# Nanobody design against flagellar protein FlgN

Target, FlgN from Shouchella: MDKRRKIMEQSAKKSLENLLHVQKELLASAQKKRQALIQNQVEQLAQLTGTESSLISKSRLLEKALAEALNGKTLSERAIQDEECRVLQTQLTEVVQQLKAENEQNQKLLMDSIAFVQGTLQVMQPKGDATTYTKDAVATGKTKAVFDSKA

Starting nanobody binder, numbered sequentially: AVQLQASGGGFVQPGGSLRLSCAASGFTFSDYAMGWFRQAPGKEREFVSAISSVGDSTYYADSVKGRFTISRDNSKNTVYLQMNSLRAEDTATYYCARDIMLIGIDPGDSSLYDVWGQGTQVTVSS

Predicted complex (target, then binder):
């Protein structure tokens, strides 16, 4: 009868350890995404989006396995009587809080990039006579920052 | 923009019922677990209920177990809280929230929720 309880305890701790690892990978991916947004690395953003989706899917499976091992109890209830689970819960909470902050910052950077592109297009379009701008190569160069992903 | 809009609160007598709704927009709702919290004036925000992304796991605070039922409709991007047998101590502002981890590992830890609705007031008075 100890054996079934020990299996459930090991399954919960293993799932929690693996979930902590996945959340740390998500945090690292979010930090790389911030750098890619700052540096306009479109190809890296696409790669990070794929990596992020894979990690989210893995996290869902691990959380479901943890819920099954907890057998209707919350992690907080288990952590009252299990010091290893309490330590892991504390570590997981800290990583998730950092991930929350990184995701909020990345969303703001993305929105700022969209607003900049829209504002630049507005300036380039409202008064443009194409012949006026062709006298000055700068007019075509000014749209470079907005459309620099293309030749 | 990511938004949660809670509604359905109101004034009700003890023993009555209310159904709260929380409409989500700006994200893939079916990817996330959702929770309900409440806060009475001068008190800490407390956990009420949570539901997994697909709805196969539900969690309840002991104080509401058997009286409240959480559910979701992923086709309508909405999470619900059916509140029955209401008591004066259920009086609070009720907030819906999105769980950052997709399935609530610790549904009672509000720091693990990254998007919050503005809340809807529930008042239970004789």
């Amino acid at each position: 009868m100890d054996k079934r309880r020990k299996i459930m305890e090991q399954s919960a701790k293993k799932s929690l350890e693996n979930l902590l690892h996945v959340q740390k990978e998500l945090l690292a991916s979010a930090q790389k995404k911030r750098q890619a947004l700052i540096q306009n690395q479109v190809e890296q953003l696409a790669q990070l989006t794929g990596t992020e989706s894979s990690l989210i899917s893995k996290s869902r499976l691990l959380e479901k396995a943890l819920a099954e091992a907890l057998n209707g109890k919350t992690l907080s209830e288990r952590a009252i009587q299990d010091e290893e689970c309490r330590v892991l819960q504390t570590q997981l909470t800290e990583v998730v809080q950092q991930l929350k902050a990184e995701n909020e910052q990345n969303q703001k950077l993305l929105m700022d990039s969209i607003a900049f592109v829209q504002g630049t297009l507005q300036v380039m379009q409202p008064k443009g006579d194409a012949t006026t701008y062709t006298k000055d190569a700068v007019a075509t160069g000014k749209t470079k920052a907005v459309f620099d992903s293309k030749a | 923009a990511v938004q949660l809009q809670a509604s359905g609160g109101g004034f009700v007598q003890p023993g009555g019922s209310l159904r709260l709704s929380c409409a989500a927009s700006g994200f893939t709702f079916s990817d996330y677990a959702m929770g309900w919290f409440r806060q009475a004036p001068g008190k800490e925000r407390e956990f009420v209920s949570a539901i997994s992304s697909v709805g196969d796991s539900t969690y309840y605070a002991d104080s509401v177990k058997g009286r409240f039922t959480i559910s979701r409709d992923n086709s309508k991007n909405t999470v619900y809280l059916q509140m029955n047998s209401l008591r004066a101590e259920d009086t609070a502002t009720y907030y819906c929230a999105r769980d950052i981890m997709l399935i609530g590992i610790d549904p009672g830890d509000s720091s693990l929720y990254d998007v919050w609705g503005q809340g809807t007031q529930v008042t239970v008075s004789s």

All structures and binding effects here are computed predictions, not measurements.

## Step 1

Q: What do Ile100Trp, Ile105Arg and Asp106Ile do in the binder's CDR3 loop?

A: The variant ranks lower than the start and is dropped. Originally, Ile100 meets target Val96 and Lys100, Ile105 meets target Leu75 and Leu92, and Asp106 hydrogen-bonds to target Ser76. No reliable pose remains. Arginine may suit those leucines poorly, but its effect is not isolated.

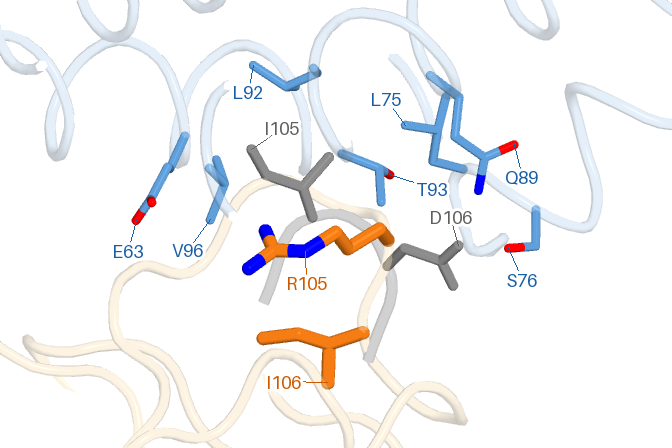
Ile105Arg and Asp106Ile (old side chains gray, new orange) with target Leu75, Ser76 and Leu92 (blue). Only one of the repeated predictions is pictured each time, with dashes for its possible hydrogen bonds; the text counts only contacts that most of the models share.

## Step 2

Q: How do Ile103Arg, Ile105Leu and Asp106Tyr fare?

A: They are predicted to destabilize the complex. Leucine keeps position 105 hydrophobic, but tyrosine replaces target Ser76's partner, and arginine adds charge where the binder's backbone bonds to target Glu63. The new pose is too uncertain to assign blame.

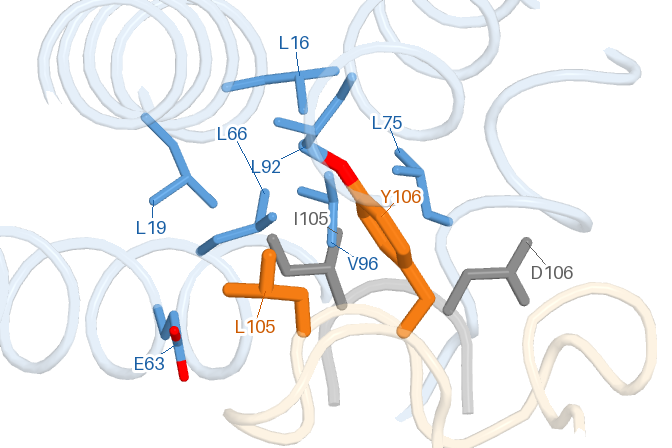
Ile105Leu and Asp106Tyr with target Glu63, Leu75 and Leu92.

## Step 3

Q: What about Met101Leu, Ile105Tyr and Asp106Asn?

A: This combination ranks lower, without a dependable pose. Beforehand, CDR3's Met101 only grazes target Gln23, Ser59 and Glu63. Tyrosine might crowd the target leucines that accommodate Ile105, though the other changes could contribute.

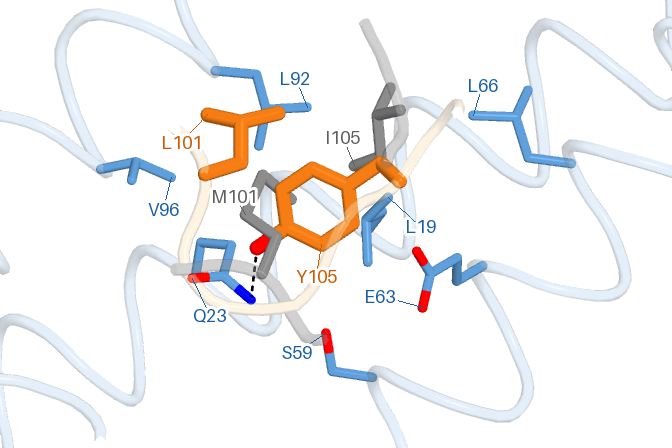
Ile105Tyr and Met101Leu with target Gln23, Glu63 and Leu92.

## Step 4

Q: What follows from Met101Tyr, Leu102Asp and Asp114Gln in CDR3?

A: A less stable complex is predicted, with unresolved contacts. Leu102 lightly touches target Glu63, so an aspartate there could be repelled. Enlarging Met101 or replacing Asp114, which rests against target Lys100, may also matter.

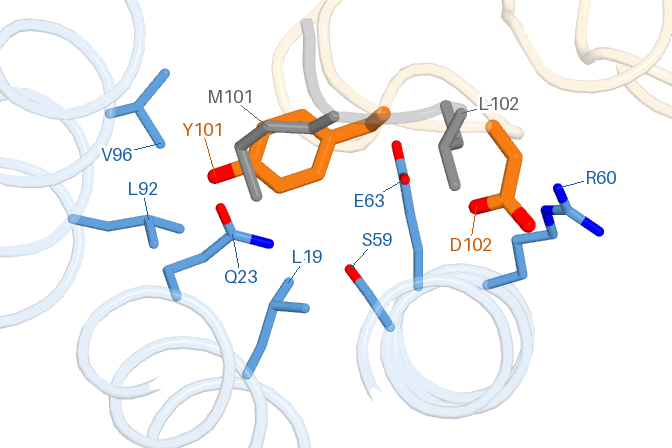
Met101Tyr and Leu102Asp overlaid on the earlier pose, with target Gln23, Arg60 and Glu63.

## Step 5

Q: What does Asp114Pro do alone?

A: It ranks lower, and the binder cannot be placed reliably. Proline removes a negative charge beside target Lys100 and restricts the backbone, either of which could unsettle CDR3.

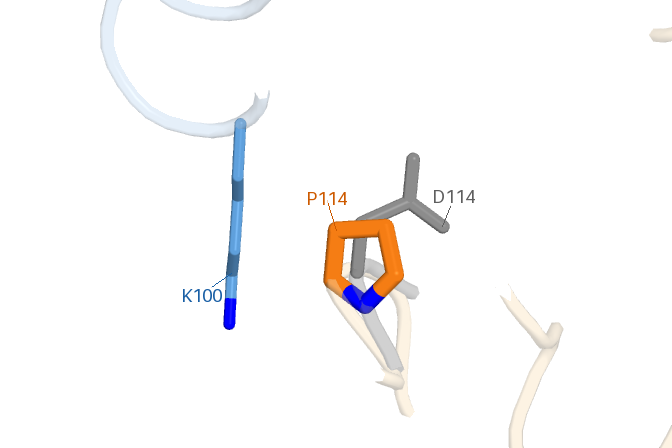
Asp114Pro overlaid on the earlier pose, with target Lys100.

## Step 6

Q: How does Ile103Ala compare?

A: It ranks about level and is not kept. The backbone hydrogen bond to target Glu63 disappears, as does binder Ile105's packing against target Leu92. The contacts do not explain why these losses cost so little.

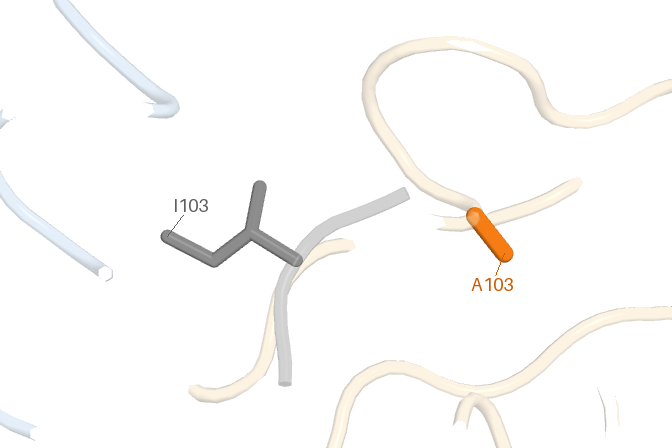
Ile103Ala, with the old binder overlaid on the new pose.

## Step 7

Q: And Ile103Lys?

A: Lysine is predicted to destabilize the complex, so the start remains the best design so far. Target Glu63 offers an opposite charge, but its existing bond is to the binder's backbone, and no trustworthy new pose emerges. Nearby target Arg60 and Lys64 may repel lysine.

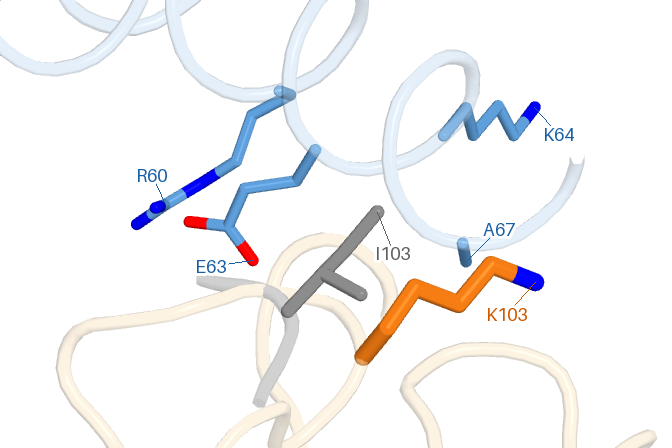
Ile103Lys with target Arg60, Glu63 and Lys64.

## Step 8

Q: What happens when Val54Ile in CDR2 joins Ile100Val and Asp106Asn?

A: The design ranks far higher, and all three changes carry forward. Position 54 still lacks a steady partner. Val100 keeps target Lys100 but leaves Val96, while Asn106 trades the bond to target Ser76 for glancing contact with Gln89 and Thr93.

The pose shifts. Binder Met101 and Leu102 now pack against target Glu63, and binder Ile103 against target Leu66. Binder Pro107 leaves target Thr74, and binder Tyr113 loses its backbone bond to target Lys100. Better seating of CDR3 may explain the gain, but no single change can be credited.

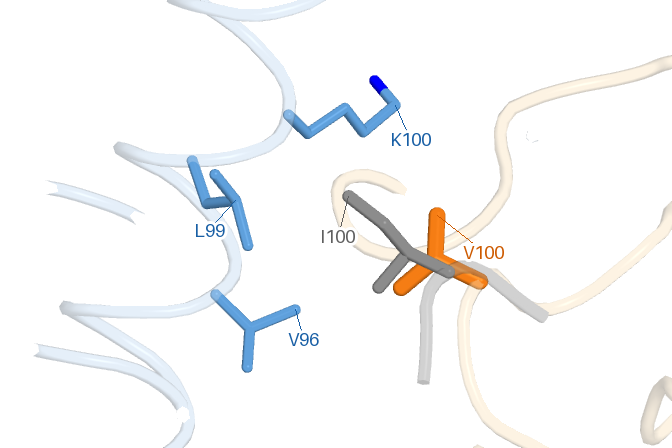
Ile100Val with target Val96, Leu99 and Lys100.

## Step 9

Q: What is the effect of Tyr32Trp in CDR1?

A: It ranks far lower than the step 8 design. Tyr32 only brushes target Arg60, yet tryptophan leaves no credible pose. The larger ring may not fit, although that faint contact cannot explain so large a drop.

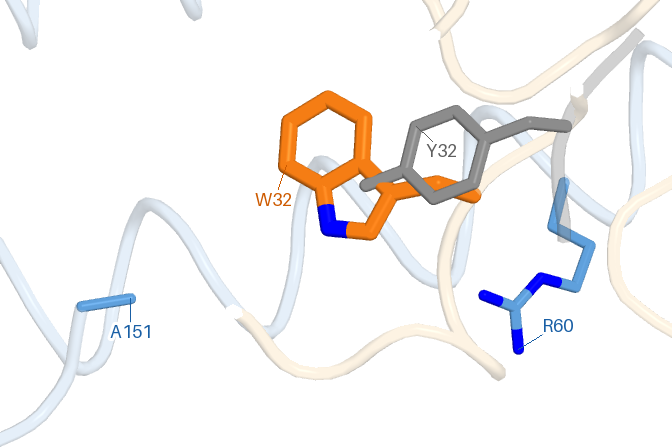
Tyr32Trp with target Arg60 and Ala151.

## Step 10

Q: How does Asp56Gly in CDR2 fare?

A: It is predicted to stabilize the complex and joins the best design so far. Asp56 originally formed a salt bridge with target Lys64, but now has no steady contact, nor does glycine. Instead, binder Ile54 gains packing against target Lys64 and Ala67. Glycine's flexibility may let the loop settle closer.

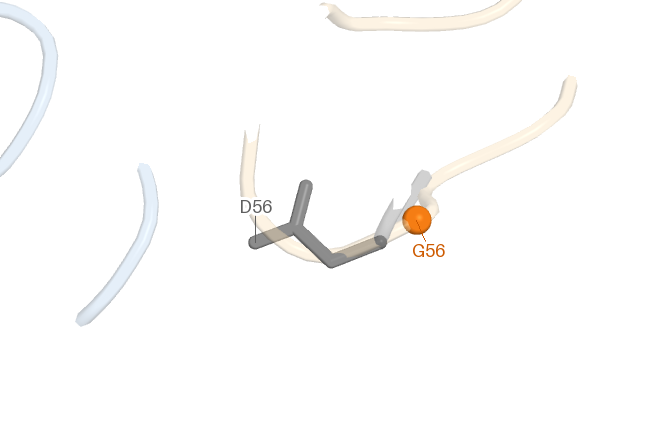
Asp56Gly in the binder.

## Step 11

Q: What does Leu102Asn do?

A: The variant ranks lower than the step 10 design. Asparagine preserves the backbone bond and packing with target Glu63 but loses target Lys64. Leucine probably suits the hydrocarbon stem of that lysine better than a polar amide does.

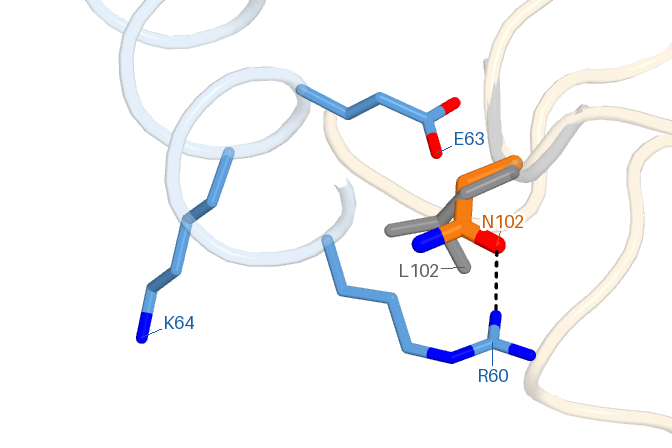
Leu102Asn with target Arg60, Glu63 and Lys64.

## Step 12

Q: What comes of Ile103Leu?

A: It is predicted to destabilize the complex greatly, leaving the pose undetermined. Ile103 bonds to target Glu63 through its backbone and packs against target Glu63 and Leu66. Its branching may matter in this arrangement, since alanine was tolerated before the Leu66 contact formed.

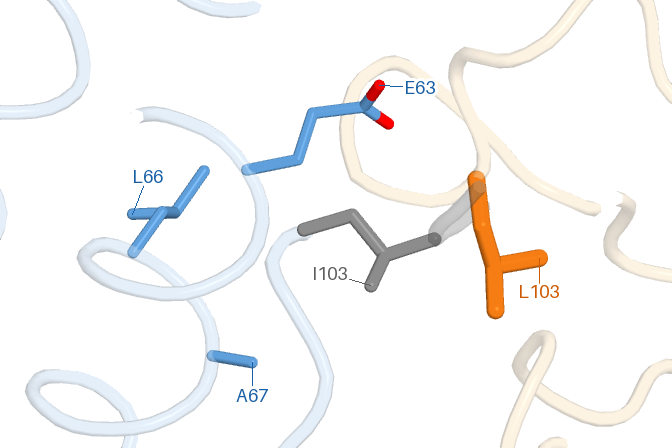
Ile103Leu overlaid on the earlier pose, with target Glu63, Leu66 and Ala67.

## Step 13

Q: How does Tyr113Val in CDR3 compare?

A: It ranks far lower. Tyrosine only skims target Lys100, and valine gains a backbone bond there. However, binder Ile54, Ile105 and Leu112 lose target Ala67, Val96 and Thr93, respectively. These scattered losses suggest that tyrosine supports the binder's shape.

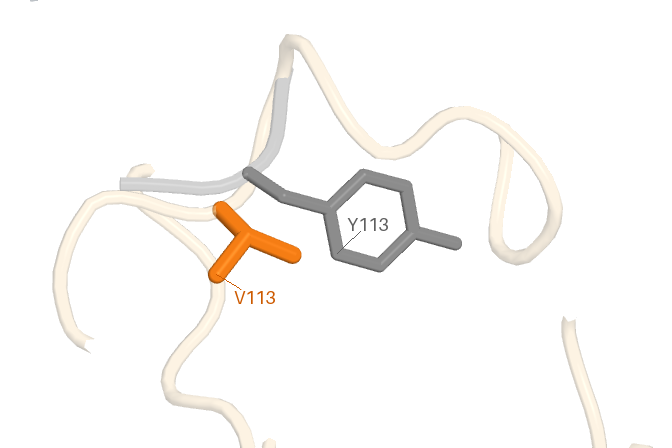
Tyr113Val in the binder.

## Step 14

Q: What about Tyr59Trp in CDR2?

A: The change is predicted to destabilize the complex. Tyrosine lightly touches target Thr74 and Ser76, whereas tryptophan packs against Thr74. That closer contact leaves the decline unexplained.

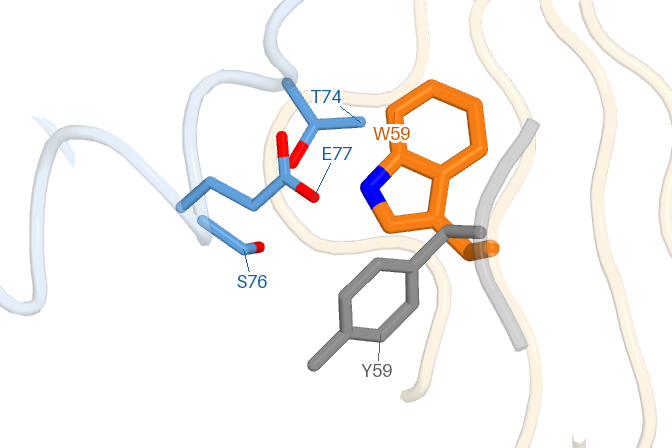
Tyr59Trp with target Thr74, Ser76 and Glu77.

## Step 15

Q: What follows from Leu112Thr in CDR3?

A: This design ranks lower. Leucine spans target Thr93, Val96 and Gln97, while threonine reaches only Val96, which binder Met101 now leaves. Binder Val100, Ser111 and Tyr113 gain contacts with target Val96, Gln97 and Lys100, respectively, but these apparently cannot replace leucine's broad nonpolar surface.

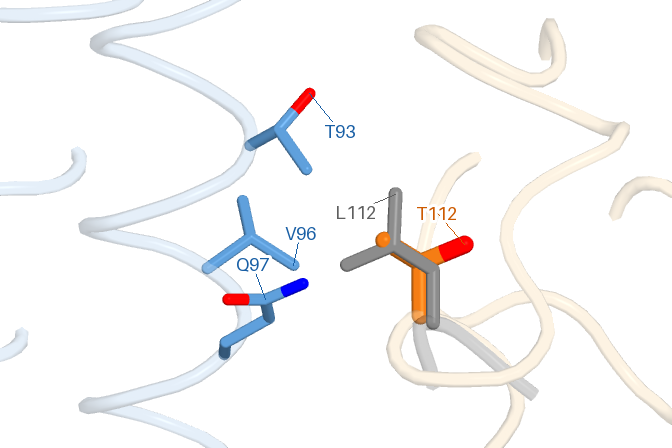
Leu112Thr with target Thr93, Val96 and Gln97.

## Step 16

Q: What happens with Asp31Thr in CDR1, plus Met101Gly and Leu112Arg?

A: Strong destabilization is predicted, with no reliable placement. Threonine cannot keep Asp31's salt bridge to target Arg60. Glycine removes the side chain reaching target Leu19, Gln23, Glu63 and Val96, and arginine brings charge toward Val96. Any of these could contribute.

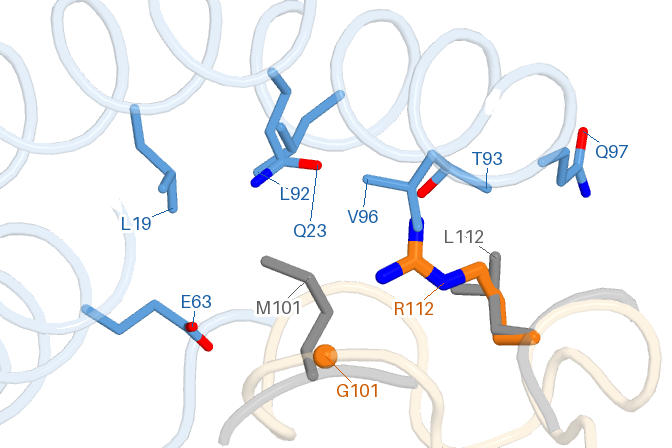
Met101Gly and Leu112Arg overlaid on the earlier pose, with target Leu19, Glu63 and Val96.

## Step 17

Q: What does Met101Leu do alone?

A: It ranks lower. Leucine retains target Glu63 but loses Leu19, Gln23 and Val96, although binder Val100 picks up the last of these. Methionine's longer, unbranched chain likely reaches farther between the target helices.

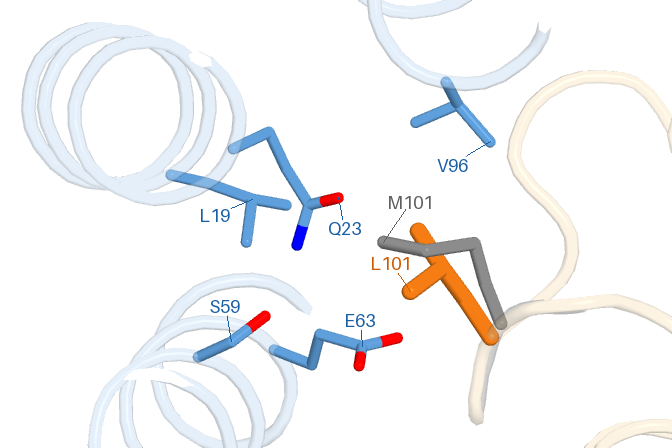
Met101Leu with target Leu19, Gln23, Glu63 and Val96.

## Step 18

Q: How do Leu102Arg, Ile105Glu and Leu112Ser fare?

A: Together they rank far lower, and the new contacts are uncertain. Ile105 sits against target Leu75, Leu92 and Val96, where burying glutamate would probably be costly. Arginine near target Lys64 and a small serine at position 112 may add to the penalty.

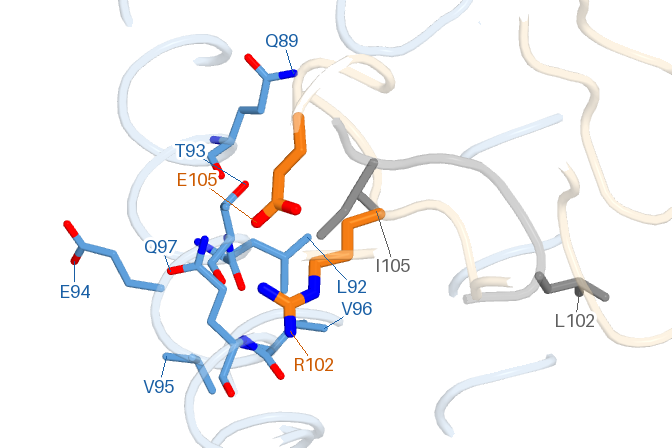
Ile105Glu and Leu102Arg overlaid on the earlier pose, with target Gln89, Leu92 and Val96.

## What FlgN wants from a binder

The overall best design carries Val54Ile, Asp56Gly, Ile100Val and Asn at 106 from Asp106Asn. It ranks far higher than the start, with a confidently predicted interface.

Its sequence: AVQLQASGGGFVQPGGSLRLSCAASGFTFSDYAMGWFRQAPGKEREFVSAISSIGGSTYYADSVKGRFTISRDNSKNTVYLQMNSLRAEDTATYYCARDVMLIGINPGDSSLYDVWGQGTQVTVSS

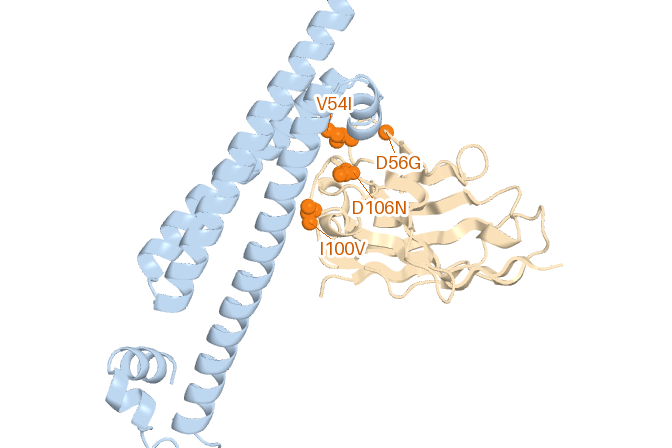
The final complex, with the target pale blue, the binder pale orange and changed side chains as orange spheres.

The predictions favor a hydrophobic CDR3 lying against the target helices. This means flexible methionine at 101 reaching target Leu19 and Val96, leucine at 102 against target Lys64, isoleucine at 103 against target Leu66, and leucine at 112 across target Thr93, Val96 and Gln97. Binder Ile105 covers target Leu75, Leu92 and Val96, though it is never changed alone. In CDR2, glycine at 56 appears to help Ile54 pack.

Polar contacts surround this core. Binder Asp31 pairs with target Arg60, Asn106 bonds to target Thr93, and Asp109 and Ser111 bond to target Gln97. Binder Val100 and Asp114 rest against target Lys100, while the CDR3 backbone bonds to target Glu63, Gln89 and Lys100.

The predictions disfavor polar or charged replacements in the hydrophobic core, leucine at 101 or 103, tryptophan at 32 or 59, valine at 113 and proline at 114. Even binder residues with little direct contact can be worth preserving.